Researcher: The target is a TfoX N-terminal domain-containing protein from Acetobacteraceae, possibly just one domain of it. The binder is a 67-residue minibinder.

Target: MRQPDRLADLVVELLDPLGPVSARRMFGGVGLFHRGLMFGLIVRDELFLKAGAANLAAFEAAGEAAFSYETRTGTHTLRSYWRCPPDLLDDGETFRDWARKAIEAATEASRAKPKAPRRRATGP

Starting binder: ESPIIERILEYLIEIIEEDGEGEESEDDDEFSLRAFIRFIIEMIENGQDPEDILVIAILFIQWRRRR

Modelled complex:
Amino acid sequence: MRQPDRLADLVVELLDPLGPVSARRMFGGVGLFHRGLMFGLIVRDELFLKAGAANLAAFEAAGEAAFSYETRTGTHTLRSYWRCPPDLLDDGETFRDWARKAIEAATEASRAKPKAPRRRATGP
Amino acid sequence: ESPIIERILEYLIEIIEEDGEGEESEDDDEFSLRAFIRFIIEMIENGQDPEDILVIAILFIQWRRRR
């Protein structure tokens, strides 16, 4: 059995009810996309899901960790992606709920452009 | 200008300088620097969160260093 390909295939299959999800191989991992936006990442046989303000607490409550990586200056953490609890893959309805929220986080992040200053301290 | 975009550019420059010579692309195939840049451009055009782009850049660096 080939584990990385199987995890990606399983995730895509479980998420079919949410509409089209595609897996794209990229640079040592697999990206999971919905309507052109990445919301999931598979690296080293672990699934990570996009986190935003609405779903971050769920990852923390489950005791999971944010994606981390090594650089020349040490270990760094990227808080936009958190490990999906592996047990969720055995519970498709719960997993789809978490994936839906990750898709929403990706969508919100894509719309959260830098805010232009719209007003002064007090308008005339 | 987003500080995240500046960090992405800094990492991209670091990648280019570390592989630096440009003439020694081992040409390990579809994961070449050209494919990486094309993928990054696509993500920017789709409005992808710059932090996701940073993840891709980091994975690319780690992947190239193994080869």
């Amino acid at each position: 059995m080939r584990q990385p390909d199987r995890l990606a295939d399983l995730v895509v299959e479980l998420l079919d009810p949410l509409g089209p999800v595609s897996a794209r191989r990229m640079f040592g991992g697999v990206g999971l996309f919905h309507r052109g936006l990445m919301f999931g990442l598979i690296v080293r046989d672990e699934l990570f899901l996009k986190a935003g303000a609405a779903n971050l607490a769920a990852f923390e409550a489950a005791g999971e960790a944010a994606f981390s990586y090594e650089t020349r200056t040490g270990t760094h953490t990227l808080r936009s992606y958190w490990r999906c609890p592996p047990d969720l893959l055995d519970d498709g309805e719960t997993f789809r709920d978490w994936a839906r929220k990750a898709i929403e986080a990706a969508t919100e992040a894509s719309r959260a452009k830098p805010k232009a200053p719209r007003r002064r301290a007090t308008g005339p | 200008e987003s500080p995240i975009i500046e960090r992405i550019l800094e990492y991209l420059i670091e990648i280019i300088e570390e592989d630096g010579e440009g003439e020694e692309s081992e040409d390990d195939d579809e994961f070449s620097l050209r494919a990486f840049i094309r993928f990054i451009i696509e993500m920017i055009e789709n409005g992808q969160d710059p932090e996701d782009i940073l993840v891709i850049a980091i994975l690319f660096i780690q992947w190239r260093r193994r080869r």

What is the site like?

Modeller: It is mostly strands and loops. Target M26, F27, F33 and M38 offer a hydrophobic surface to binder helices 2 and 3, with positively charged R24, K50 and R72 around it. All structures and binding changes here are computed, and none is confirmed by measurement.

Researcher: What's the likely effect of F31N, Q48N and I61R in the binder?

Modeller: Likely a gain in binding. The shorter binder N48 keeps the hydrogen bond to target M38's backbone and adds one to G36's. Binder R61 only grazes target R72, and N31 gives up the phenylalanine's contact with target M26 and F27. The extra bond may help, but no replacement is isolated. This becomes the working design.

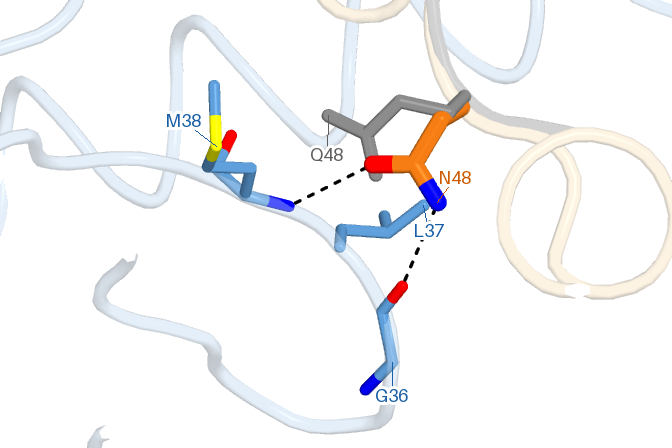
Q48N beside target G36, L37 and M38, with the old side chain gray, the new one orange and the target blue. Throughout, dashed lines are the polar contacts of just the one model drawn; the description keeps to bonds found in a majority of the models.

Researcher: If F36E, L54I and R61Q went in, would the complex be more or less stable?

Modeller: Less stable, by prediction. Binder E36 still touches target F27, but a carboxylate is probably a poor partner for that nonpolar ring. Binder positions 54 and 61 lose their faint contacts, and the pose shifts, so the cause is uncertain. The working design stays.

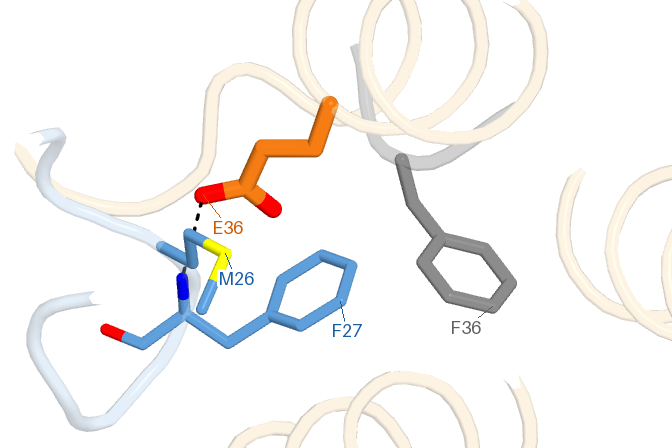
F36E beside target M26 and F27.

Researcher: Assume G20A were introduced. Is binding predicted to drop?

Modeller: No, it's predicted to stay level. Neither residue makes a steady target contact from this binder loop, and glycine stays.

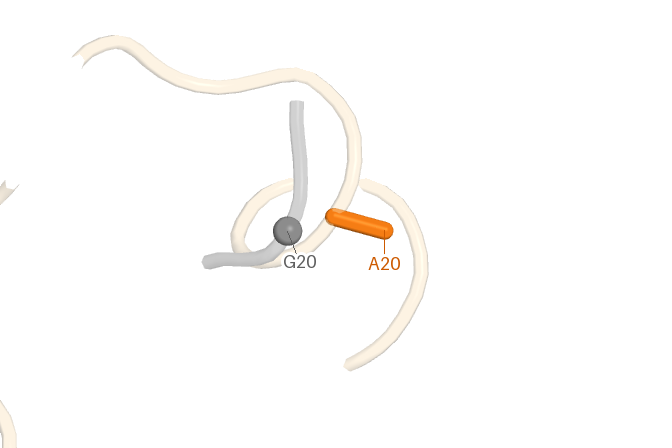
G20A, with no target residue near enough to draw.

Researcher: What's the likely effect of E51D with I56V?

Modeller: Likely a gain. Both shorten helix 3 side chains. Binder D51 retains the contact with target L78 and the hydrogen bond to S80, while V56 keeps target M26 and F27 but lets go of M38. Binder R7, M43 and L59 gain contacts with target Y69, F33 and M26, respectively, though some others fade. The helices may settle better this way. Both replacements enter the working design.

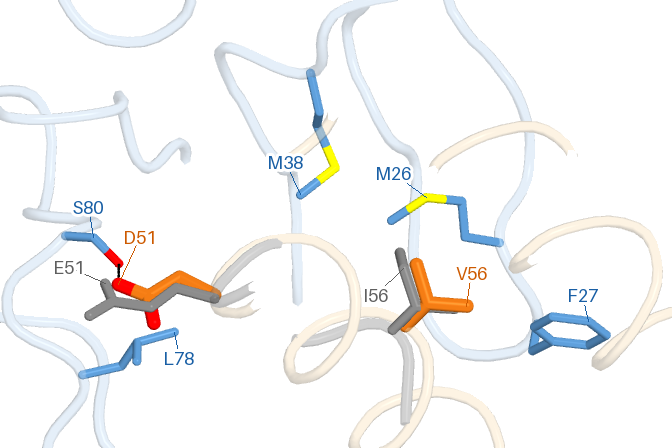
I56V and E51D with target M26, F27, M38, L78 and S80.

Researcher: Would N46R and N48Y make the complex more or less stable?

Modeller: About equally stable in the model. Binder position 46 loses touch with target G36. Binder Y48 still bonds to G36's backbone, but exchanges L37 and the M38 bond for contact with F33. The new ring contact may offset the losses. Neither is kept.

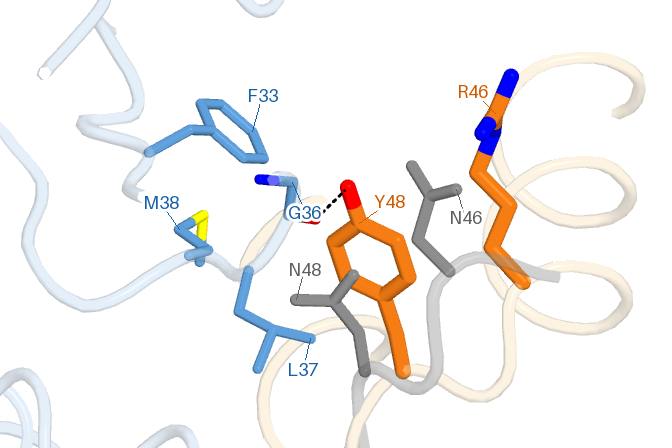
N48Y and N46R near target F33, G36, L37 and M38.

Researcher: Assume F36I and D52V. Is a drop predicted?

Modeller: No, binding is predicted to hold. Binder I36 remains a nonpolar partner for target F27. Binder V52 still meets target M38 but forfeits the salt bridge to K50 and the hydrogen bond to Y81. The contacts don't explain why that costs so little. The working design is unchanged.

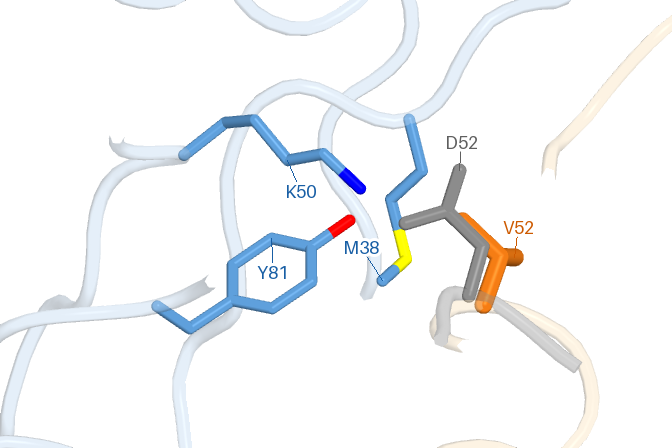
D52V with target M38, K50 and Y81.

Researcher: What's the likely effect of R7F and E10P?

Modeller: Likely no real change. Binder R7 lies against target Y69 and H76 and hydrogen-bonds to both, whereas phenylalanine keeps only nonpolar contact with Y69. Binder position 10 has no steady partner either way. Proline usually strains a helix, yet no net penalty appears. Neither is kept.

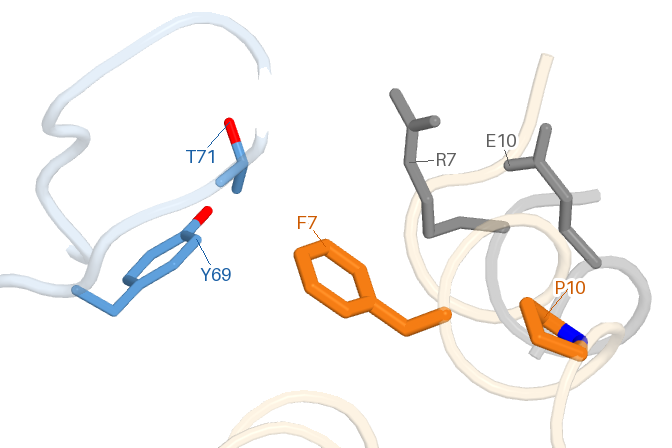
R7F and E10P near target Y69 and T71, with the old binder laid onto the new pose.

Researcher: With E42P, F60I and R66I, is the complex more or less stable?

Modeller: The prediction is less stable. Binder P42 removes the salt bridge to target R24 and may distort helix 2. Binder I60 still touches target F27, and I66 removes a like charge near target R44, but any relief is apparently outweighed. All three are dropped.

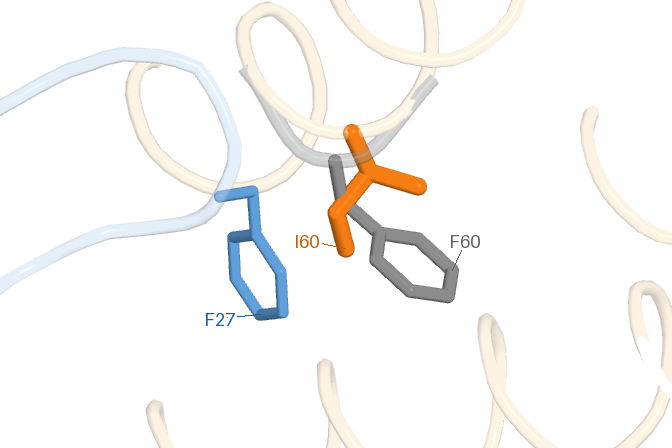
F60I beside target F27.

Researcher: Assume Y11V alone. Is binding predicted to drop?

Modeller: No, it's predicted to rise. Binder Y11 rests against target Y69 and T71 and bonds to E70's backbone, while valine merely brushes T71. However, binder E10 now hydrogen-bonds to target T71 and the backbone of T73. Removing the ring probably lets helix 1 fit this edge better, although binder R7 loses its bond to target Y69, and binder E14 its salt bridge to target R72. V11 joins the working design.

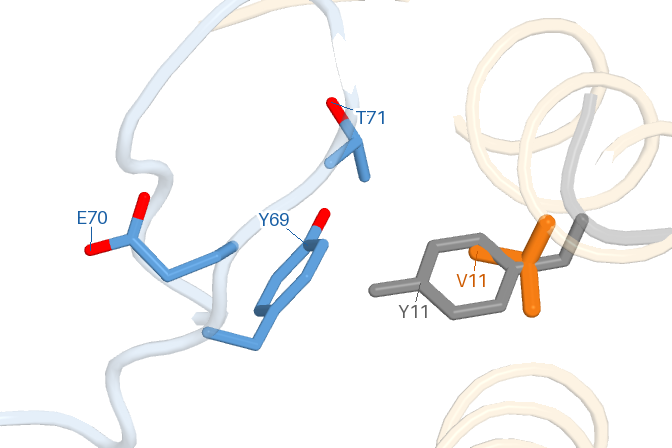
Y11V near target Y69, E70 and T71.

Researcher: What's the likely effect of F60Y?

Modeller: Likely little change. Either ring sits against target F27, so the hydroxyl seems tolerated. A new bond from binder N48's backbone to target K113 brings no evident benefit. F60 stays.

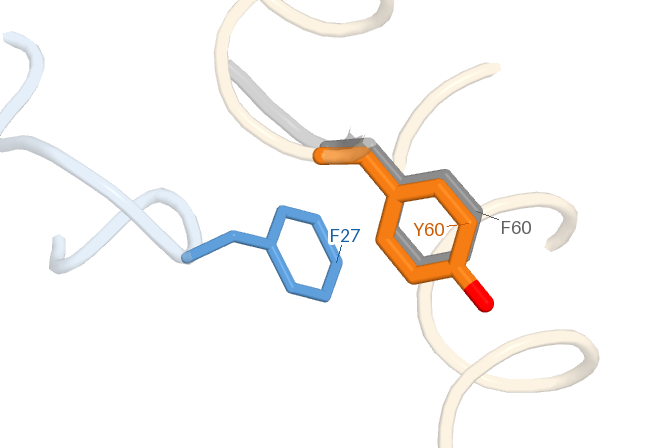
F60Y beside target F27.

Researcher: Would A35I, E42Y and N48Y give a more or less stable complex?

Modeller: A less stable one, as modelled. Binder I35 touches target F27, as alanine does. Binder Y48 loses target L37 and the M38 bond, and Y42 cannot form the salt bridge to target R24. Both designs replacing E42 fare worse, suggesting the bridge matters, though neither isolates it. The working design stays.

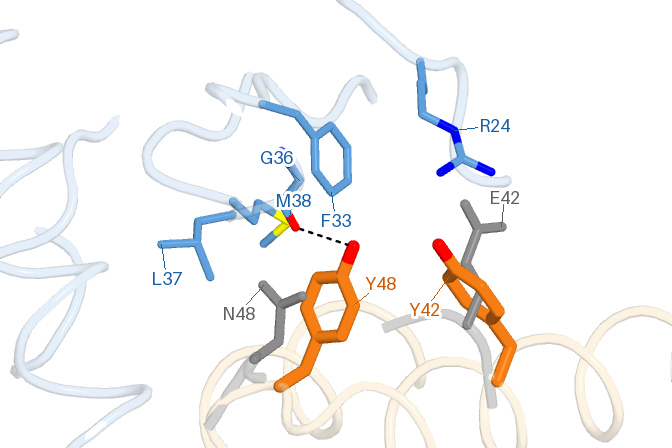
N48Y and E42Y with target R24, F33, G36, L37 and M38.

Researcher: Assume F60H. Is binding predicted to drop?

Modeller: Yes, predicted to drop. Histidine still reaches target F27, but binder V56 trades that contact for target M38. Since tyrosine is tolerated here, the smaller, more polar ring probably covers F27 less well. F60 remains.

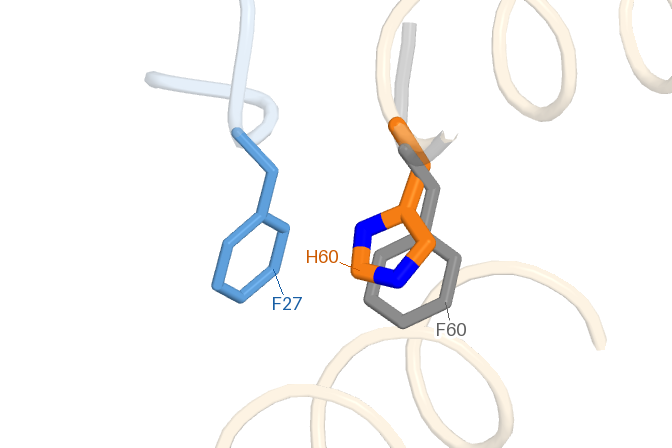
F60H beside target F27.

Researcher: What's the likely effect of Q62M and W63Y?

Modeller: Likely no real change. Binder M62 lies against target V43 and R44, which glutamine only skims, and Y63 takes over tryptophan's contact with target F27. Binder E10 loses its bond to target T73's backbone, perhaps cancelling any benefit. Neither is kept.

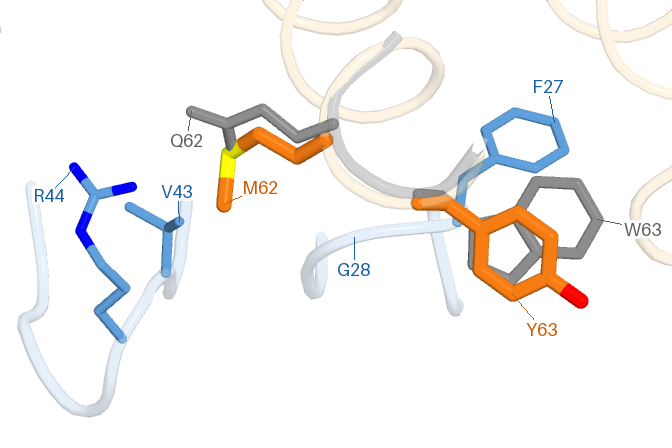
Q62M and W63Y with target F27, G28, V43 and R44.

Researcher: Does E26D leave the complex more or less stable?

Modeller: About equally stable, by prediction. This binder position keeps its charge and has no steady target partner either way. E26 stays.

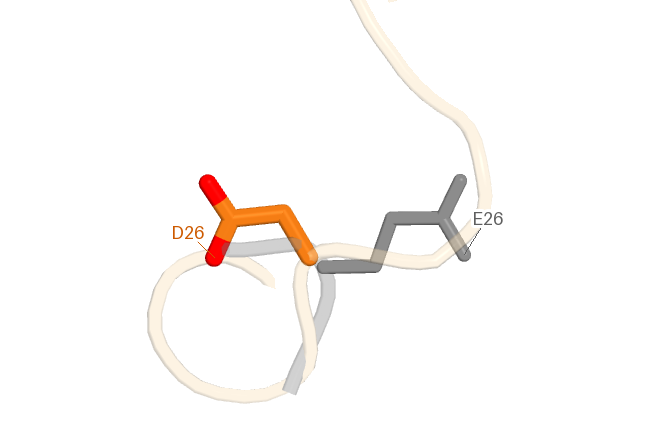
E26D, with no target residue near enough to draw.

Researcher: Assume N31Y. Is a drop predicted?

Modeller: No, binding is predicted to stay level. Like asparagine, tyrosine finds no lasting contact, so it doesn't recover the starting binder F31's hold on target M26 and F27. N31 stays.

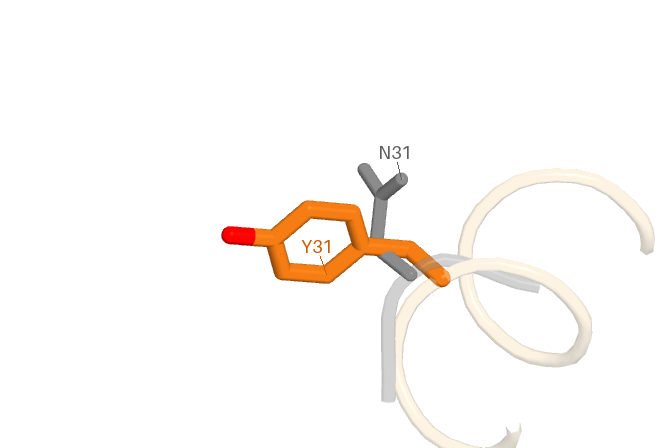
N31Y, with no target residue in range to draw.

Researcher: What's the likely effect of E23G with F60Y?

Modeller: Likely much the same binding. Binder loop position 23 engages nothing on the target before or after, and Y60 again meets target F27. Neither is kept.

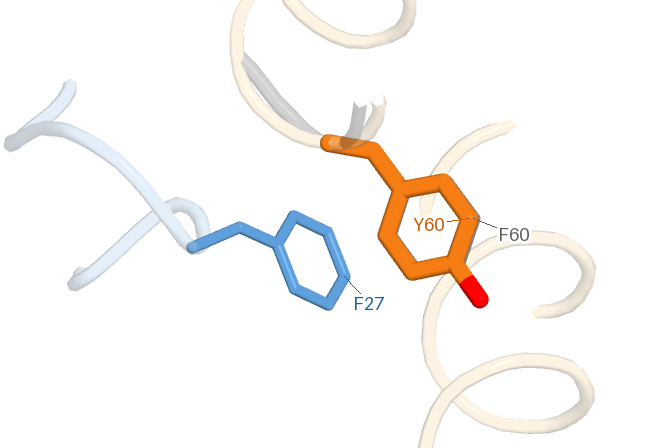
F60Y next to target F27.

Researcher: With R7Y, M43L and E45K, is the complex more or less stable?

Modeller: Predicted to be less stable. Binder Y7 keeps target Y69 but loses H76, and L43 meets target F33 instead of M38. Binder position 45 has no steady contact either way. Binder E10's bonds to target T71 and T73 vanish, which may explain the loss. All three are dropped.

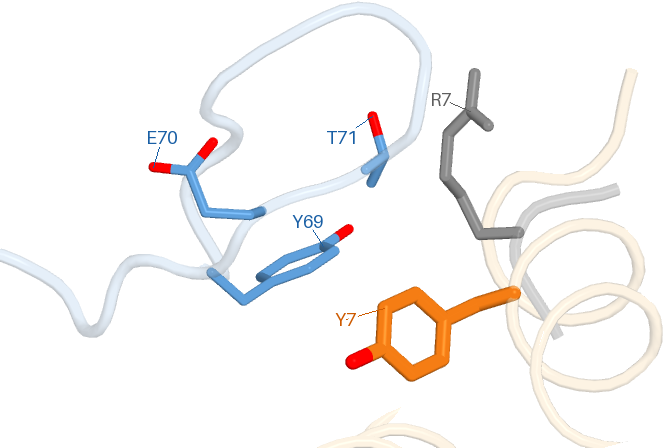
R7Y near target Y69, E70 and T71, with the old binder laid onto the new pose.

Researcher: Assume E14K and E45K. Is binding predicted to drop?

Modeller: Yes, a drop is predicted. Binder E14 lies along target T71 and R72 and bonds to R72's backbone. Lysine loses all this, plausibly repelled by the arginine, and binder E10 comes off target T71. K45 again touches nothing steadily, but appears in both weakened designs, so its charge could contribute. Neither is kept.

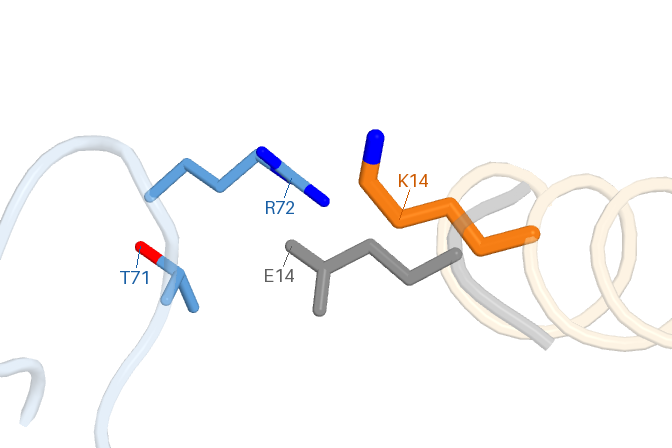
E14K near target T71 and R72.

Researcher: Which design is best overall?

Modeller: The one carrying Y11V, F31N, Q48N, E51D, I56V and I61R. It is predicted to bind far better than the start, with a confidently modelled interface.

Final binder: ESPIIERILEVLIEIIEEDGEGEESEDDDENSLRAFIRFIIEMIENGNDPDDILVVAILFRQWRRRR

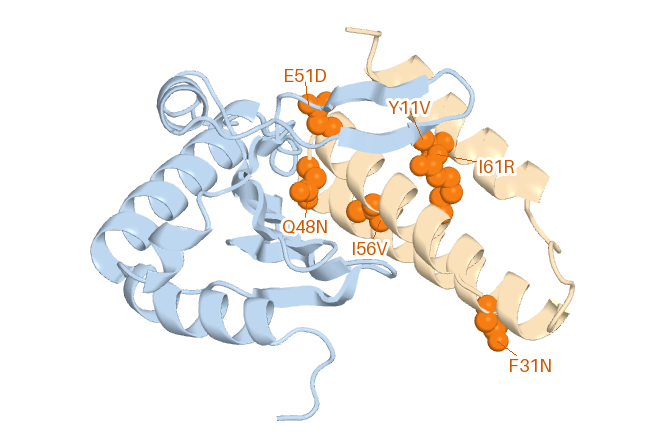
The final complex, with the target pale blue, the binder pale orange and the side chains that differ from the start as orange spheres.

Researcher: So what does this target want from a binder?

Modeller: The predictions favor nonpolar cover for target M26, F27, F33 and M38, supplied by binder F36, F39, M43, V55, V56, L59, F60 and W63. Position 60 suits phenylalanine or tyrosine over histidine.

Around that core, they favor acidic side chains: binder E42 facing target R24, D49 near K50, and E10, E14, E17 and E18 along the T71 to T73 edge. Compact residues fare well too, with valine at binder position 11, N48 bonding to the target backbone and D51 to target S80.

They disfavor a bulky tyrosine at binder position 11. Less certainly, because these replacements come in groups, they argue against losing E42, placing a charge at binder position 36, or putting lysine at 14 beside target R72.